The target was the [ribosomal protein bS18]-alanine N-acetyltransferase from Idiomarina: MKTVSTEDTKIENFEPGKPEFEVENKAHSHPWSWTVFSQSVGEHYRCRRLTQGSQVIGFTICQRVADELTLHNIAVDPAFQGRGYGNKLMQDLLDYASDHQYVVFLEVRVSNSAAIRLYEQNGFDTVGRRLNYYPLDGGREDALVMRWSRQQD

The starting binder was a 123-residue nanobody (VHH): EVQLVESGGRLVRTGGSLRLSCAASGFVSSIGVMGWFRQAPGKEREVVAAIILLIDTTTHASFVKGRFTISRDNAKNTVYLQMNSLKPEDTAVYYCAADKSLTTIALDTVDYWGQGTQVTVSS

The two are predicted to dock like this:
Amino acid sequence: MKTVSTEDTKIENFEPGKPEFEVENKAHSHPWSWTVFSQSVGEHYRCRRLTQGSQVIGFTICQRVADELTLHNIAVDPAFQGRGYGNKLMQDLLDYASDHQYVVFLEVRVSNSAAIRLYEQNGFDTVGRRLNYYPLDGGREDALVMRWSRQQD
Amino acid sequence: EVQLVESGGRLVRTGGSLRLSCAASGFVSSIGVMGWFRQAPGKEREVVAAIILLIDTTTHASFVKGRFTISRDNAKNTVYLQMNSLKPEDTAVYYCAADKSLTTIALDTVDYWGQGTQVTVSS
């Protein structure tokens, strides 16, 4: 029975803090530093967290420039993965983008298969590939650039 | 290291046109987005237009749509800002900017700035 966890959740604005930073550190193989995370503040940032009670389940951090949004970070606490929360966070972002007619871009490591599947399932397409963009231990890794836009009939 | 050199700013009359150029040199292969910002007297610097180099996608601030167009010449590592139907409120220092990001150029993320070029629109 899964109704309790899904129905008792909410998505709301947040300012980057320690609870969300802990989720980011647990969720990513290449997490952000606190300095980078905590600087995601200001008028053109859209930071949304998914909570159940006081528990932070996950979040998105986006930045708007002109009529474009960039999804900088999306994370779901590993203890809550596999329950549709990533899709819930994505739908929150894409509803907002659709309402404002924003195009959404993101960059992602080619090895991040789970994130790429999430993005593709939510209507993102790969539109570019940059060789050796991301540092790795002992080398570099390619990035994909992905784009979402509201469909027109 | 990347250097950006703007040119083309000058005095023009209301309704006139002007083309700004920004030449990039140095380690230009590291750049993912280039754009133009402007700063009017007493105002904060703001994005005017940007181009994502990998996919040739442009965006323009709403206050310049239909009047300004960003473009580039890959052979010369140069971006341009064509400015038409100029108004006195377009008076500002215009800055070329570049970012290593593949998708974003925002005031708080810019990696490299040019020195700026003055555009003055007289009534």

The site lay mostly on the target's β-strands. It combined a hydrophobic patch (Phe105, Val127, Val145) with acidic residues (Asp67, Glu68, Glu107), along with Arg130 and Tyr133. The nanobody's CDR3 placed Leu102 and Thr103 against target Glu107 and Val145, while its Asp108 reached target Tyr45 and Gln63. CDR2 rested on target Phe105, and CDR1 met target Arg130.

Residues are numbered sequentially along each chain, not by an antibody scheme. Every swap was made in the nanobody, on the best design so far, called the baseline. All structures and binding effects here were computed, not measured.

## Design 1: Gly32→Asn

The Gly32→Asn swap was predicted to leave the nanobody far less able to bind the target. Gly32, in CDR1, had only grazed target Arg130, and the variant could not be placed reliably on the target. So faint a contact does not explain the loss. Glycine fits tight spaces and allows backbone angles that other residues disfavor, so the loop may have needed it for its shape.

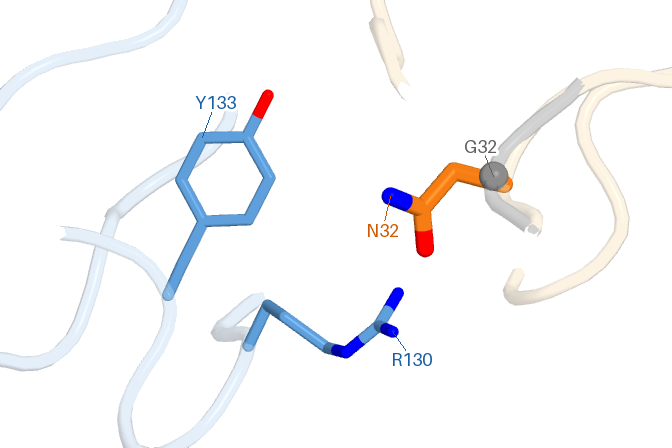
Gly32→Asn laid onto the earlier pose near target Arg130 and Tyr133, with the old residue in gray, the new one in orange and target residues in blue. The close-ups each come from a single predicted structure, whose polar contacts are dashed; a bond that most other predictions lack is treated as absent in the text.

## Design 2: Ile31→Gln

For Ile31→Gln, the computed verdict was a large loss. This CDR1 isoleucine had also just brushed target Arg130, and with glutamine no dependable binding mode emerged. The hydrophobic side chain may have been supporting the nanobody's own loop, a job that a flexible amide would do poorly.

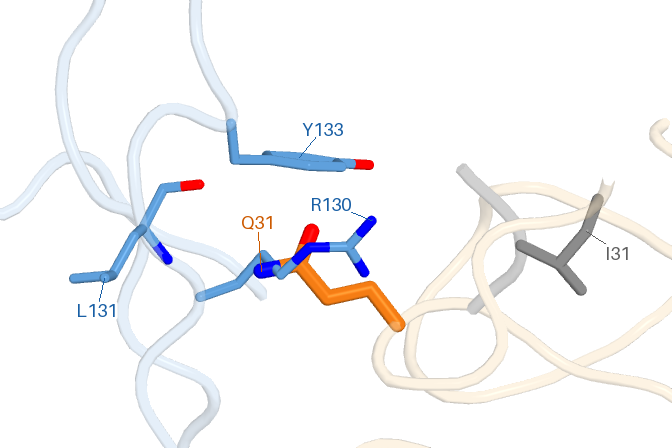
Ile31→Gln superimposed on the earlier pose, with target Arg130, Leu131 and Tyr133.

## Design 3: Asp108→Glu

With Asp108→Glu, predicted affinity stayed about level with the baseline. In CDR3, Asp108 had hydrogen-bonded to target Tyr45 and Gln63 and leaned on the tyrosine ring. Glutamate, one methylene longer, kept only a marginal contact with Gln63. Elsewhere, binder Thr57 came to rest on target Phe105, and binder Thr104 lost its hydrogen bond to target Thr70.

The aspartate's exact hydrogen bonds therefore seemed dispensable, at least with the charge retained and new packing elsewhere. The swap was not kept.

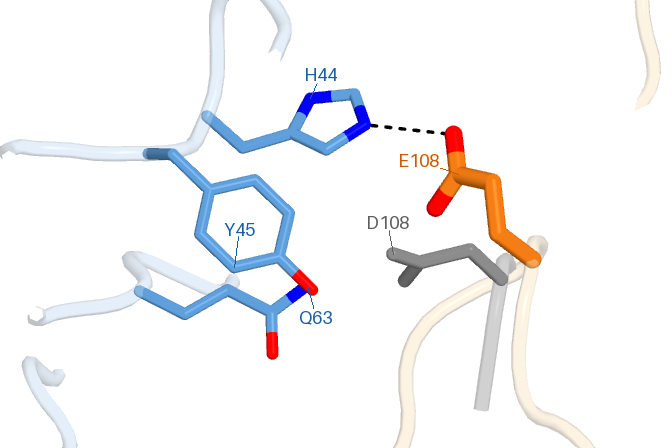
Asp108→Glu beside target His44, Tyr45 and Gln63.

## Design 4: Leu102→Asn

When Leu102→Asn was introduced into the baseline, modelled binding declined sharply. The CDR3 leucine had nestled among target Glu107, Arg130, Tyr133 and Val145, with its backbone hydrogen-bonded to Glu107. The variant gave no trustworthy complex. Asparagine is close to leucine in shape but polar, and burying its amide against a tyrosine ring and a valine probably cost more than it returned.

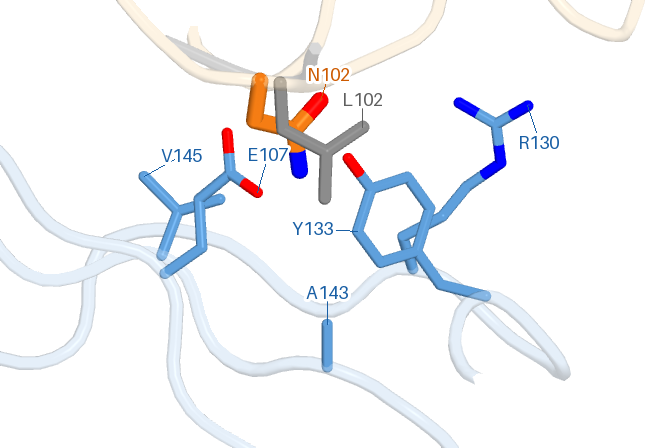
Leu102→Asn overlaid on the earlier pose among target Glu107, Arg130, Tyr133, Ala143 and Val145.

## Design 5: Asp108→Ile

In silico, Asp108→Ile lowered affinity for the target by a wide margin. Isoleucine has no side-chain group to replace the hydrogen bonds to target Tyr45 and Gln63, and the nanobody's placement became uncertain. Since glutamate had given up those bonds at no evident cost, the likelier problem was exchanging an acid for a branched hydrocarbon in a polar spot.

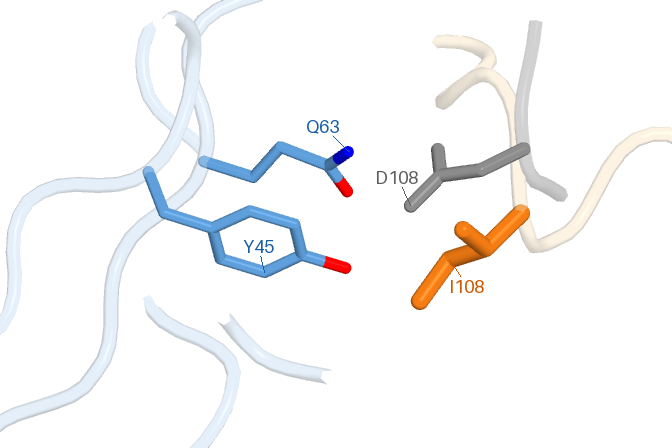
Asp108→Ile with target Tyr45 and Gln63.

## Design 6: Ser29→Asp

With Ser29→Asp, the nanobody's predicted hold on the target tightened. This CDR1 position made a backbone hydrogen bond to target Arg130 before and after, so direct contacts did not account for the gain. Longer-range attraction between the new carboxylate and target Arg129 or Arg130 is one possibility. This design became the baseline.

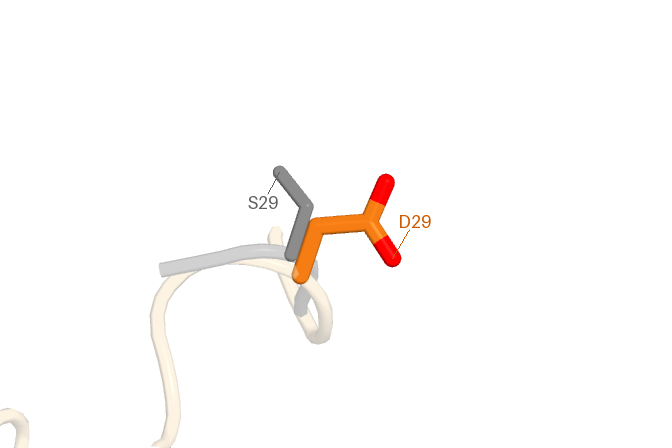
Ser29→Asp, with no target residue close enough to be drawn.

## Design 7: Leu102→Tyr

The Leu102→Tyr variant was expected to be much less able to bind than the new baseline. Leucine's fit against target Glu107, Arg130, Tyr133 and Val145 gave way to a complex too uncertain to interpret. Tyrosine offers plenty of nonpolar surface, but its long, rigid side chain was probably more than this space could take.

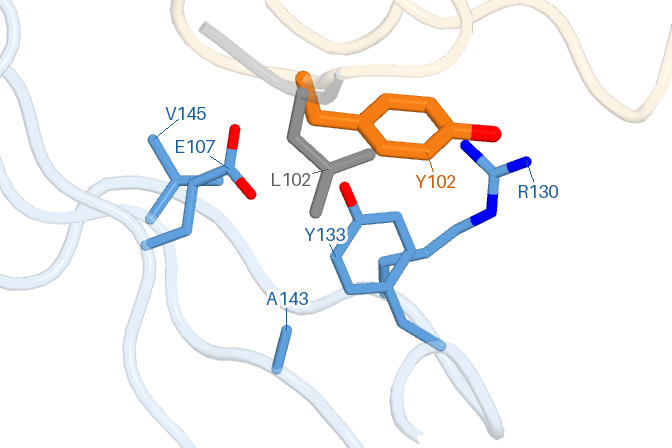
Leu102→Tyr placed on the earlier pose, with target Glu107, Arg130, Tyr133, Ala143 and Val145.

## Design 8: Thr57→Ile

Thr57→Ile came out of the calculation as a loss. Threonine at this CDR2 position lay against target Phe105 in the baseline, and isoleucine did the same. However, binder Ile55 lost its own contact with that ring, while binder Thr103 picked up target Leu106. The larger side chain may have displaced its neighbor instead of adding useful packing, and Thr57 stayed.

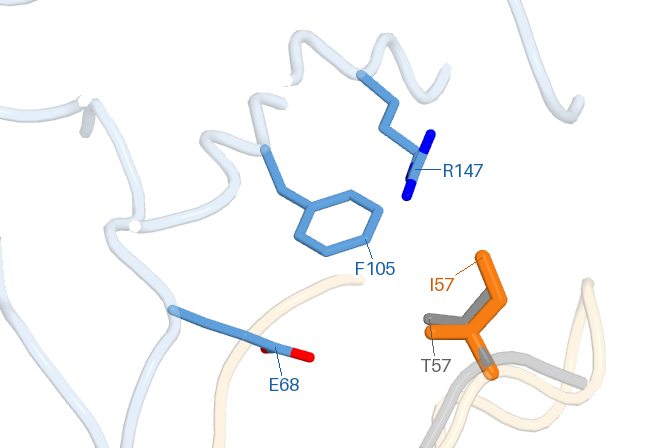
Thr57→Ile near target Glu68, Phe105 and Arg147.

## Design 9: Ile52→Leu

For Ile52→Leu, computed affinity fell steeply relative to the baseline. Ile52, in CDR2, had sat against target Phe105, and the leucine version found no convincing position on the target. The two side chains differ only in where they branch. Moving the branch outward may have disturbed local packing, though there were no reliable new contacts to confirm that.

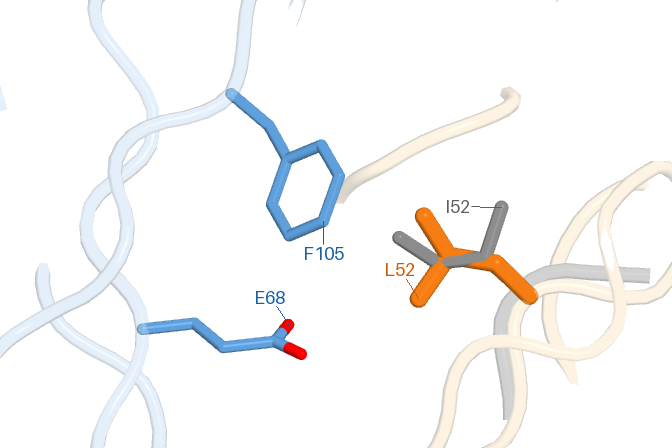
Ile52→Leu laid over the earlier pose beside target Glu68 and Phe105.

## Design 10: Thr103→Val

Once Thr103→Val went into the baseline, predicted binding improved. The CDR3 threonine had contacted target Phe105, Glu107 and Val145, hydrogen-bonding to Glu107 through its side chain and backbone. Valine gave up those bonds, kept the packing and also touched target Thr70.

Valine is nearly threonine's shape, with a methyl in place of the hydroxyl. Next to a phenylalanine and a valine, nonpolar surface was apparently worth more than hydrogen bonding. The swap was carried forward with Asp29.

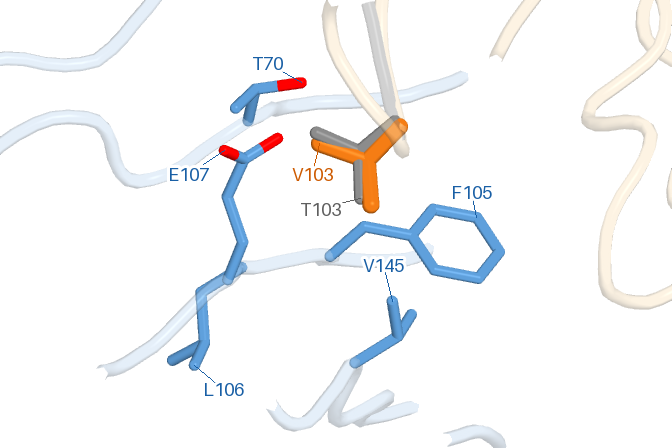
Thr103→Val among target Thr70, Phe105, Leu106, Glu107 and Val145.

## Design 11: Ile52→Arg

Ile52→Arg was computed to raise affinity for the target. Arginine preserved isoleucine's contact with target Phe105 and added a salt bridge to target Glu68. Binder Thr59 also gained a hydrogen bond to Glu68, and binder Lys100 gained a backbone hydrogen bond to target Tyr133.

Arginine plausibly suited this boundary between an aromatic and an acidic residue, since it can lie along a ring while its charged tip reaches a carboxylate. Arg52 joined Asp29 and Val103 in the baseline.

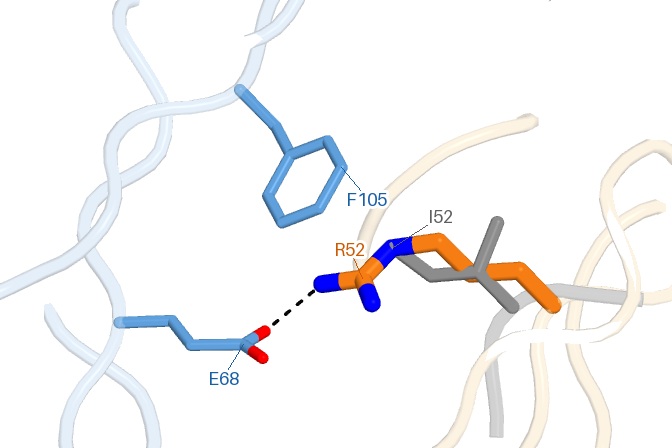
Ile52→Arg with target Glu68 and Phe105.

## Design 12: Leu102→Pro

With Leu102→Pro, the modelled grip on the target was essentially unchanged. Proline has no backbone NH, and the hydrogen bond to target Glu107 disappeared, but its ring fitted against target Glu107, Arg130, Tyr133 and Val145. The backbone bond to target Arg130 passed from binder Asp29 to Ser30, that of binder Lys100 moved from target Tyr133 to Arg130, and binder Thr104 bonded to target Thr70.

Compact nonpolar packing, perhaps helped by these shifts, seemed enough to cover the missing bond. The baseline kept leucine.

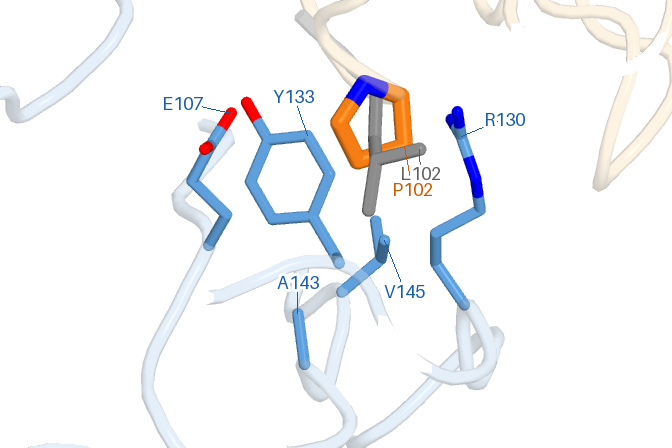
Leu102→Pro among target Glu107, Arg130, Tyr133, Ala143 and Val145.

## Design 13: Leu102→Ala

Leu102→Ala was predicted to leave the nanobody less able to bind. Alanine retained the backbone hydrogen bond to target Glu107 but lost the packing against target Arg130, Tyr133 and Val145. The surrounding hydrogen bonds rearranged just as they had with proline, which made the comparison useful: filling this space appeared to matter more than keeping the backbone bond.

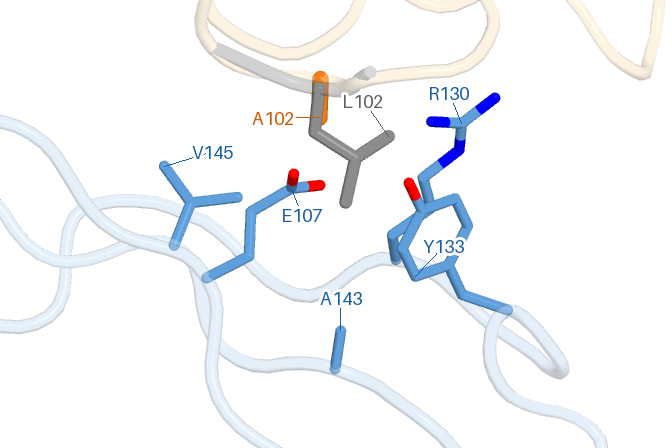
Leu102→Ala with target Glu107, Arg130, Tyr133, Ala143 and Val145.

## Design 14: Lys100→Thr

The computed verdict on Lys100→Thr was neutral. Either residue at this CDR3 position made a backbone hydrogen bond to target Tyr133, suggesting that lysine's length and charge contributed little to the interface. Lys100 remained in the baseline.

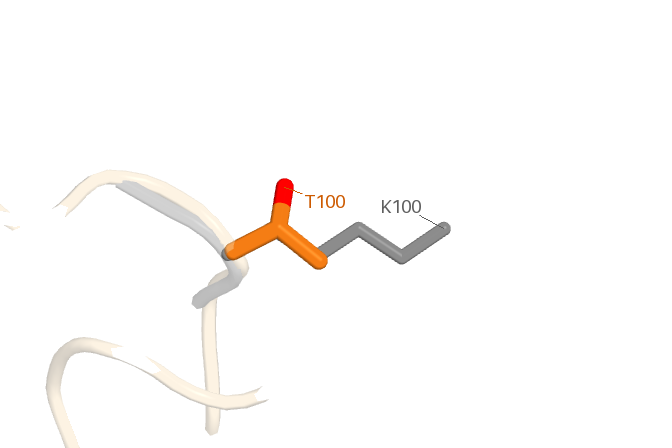
Lys100→Thr, with no target residue near enough to appear.

## Design 15: Asp108→Trp

For Asp108→Trp, expected affinity dropped below the baseline. The hydrogen bonds to target Tyr45 and Gln63 and the packing against Tyr45 were gone, and the indole only skimmed target His44. A salt bridge between Lys65 of the nanobody framework and target Asp67 was lost too. As with isoleucine, a largely hydrophobic side chain seemed a poor replacement for the acid.

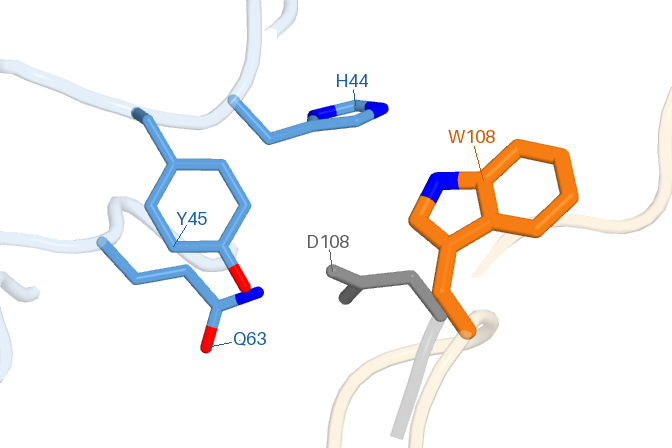
Asp108→Trp near target His44, Tyr45 and Gln63.

## Design 16: Arg52→Tyr

When Arg52→Tyr was made in the baseline, predicted binding declined severely. Tyrosine lay against target Glu68 and hydrogen-bonded to it, but gave up the salt bridge and the contact with target Phe105. Binder Ile55 returned to that ring, and binder Val103 gained a backbone hydrogen bond to target Thr70 and contact with target Leu106.

These additions did not compensate. A neutral, rigid ring probably could not match arginine's combination of charge and flexible reach, so Arg52 stayed.

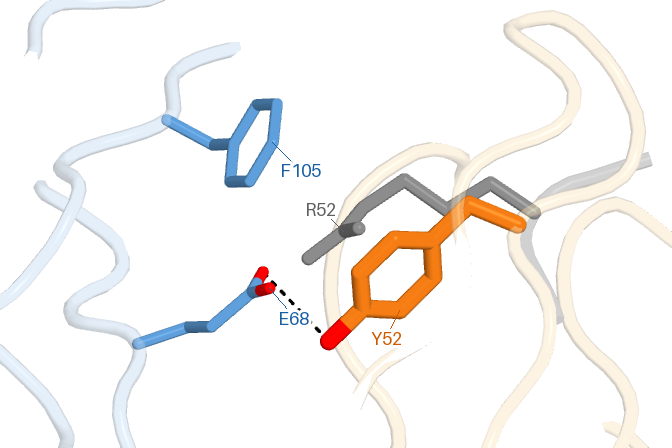
Arg52→Tyr beside target Glu68 and Phe105.

## The final design and what the target wants

The best design carried Ser29→Asp, Ile52→Arg and Thr103→Val. It was predicted to bind far better than the start, with a confidently modelled interface.

Its sequence was: EVQLVESGGRLVRTGGSLRLSCAASGFVDSIGVMGWFRQAPGKEREVVAAIRLLIDTTTHASFVKGRFTISRDNAKNTVYLQMNSLKPEDTAVYYCAADKSLVTIALDTVDYWGQGTQVTVSS

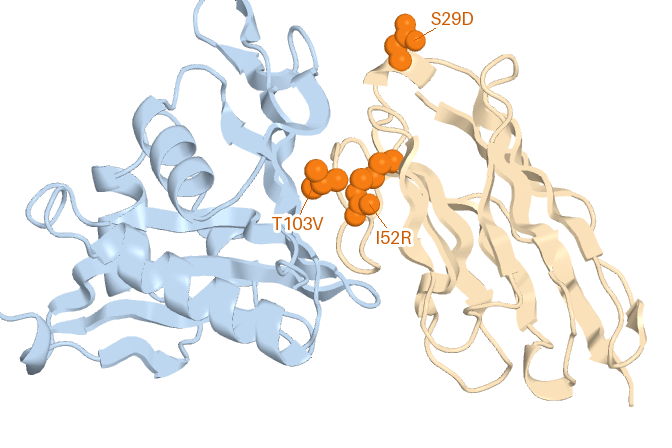
The whole final complex, with the target in pale blue, the nanobody in pale orange and the side chains that differ from the start as orange spheres.

The predictions favored a nonpolar CDR3 center. Binder position 102 did best with a medium-sized hydrophobic residue, leucine or proline, against target Arg130, Tyr133 and Val145. Position 103 preferred valine to threonine beside target Phe105 and Val145.

Around that center, they favored well-placed charges: arginine at binder position 52 to engage both target Glu68 and Phe105, an acid at 108 near target Tyr45 and Gln63, and aspartate over serine at 29. Position 100 made a backbone contact and accepted lysine or threonine.

The changes to avoid, by these predictions, were a polar, tiny or aromatic residue at binder position 102, a bulky hydrophobe at 108, leucine or tyrosine at 52, and isoleucine at 57. The nanobody's Ile31 and Gly32 were best left alone, since amide replacements were very costly even though neither residue made much contact with the target.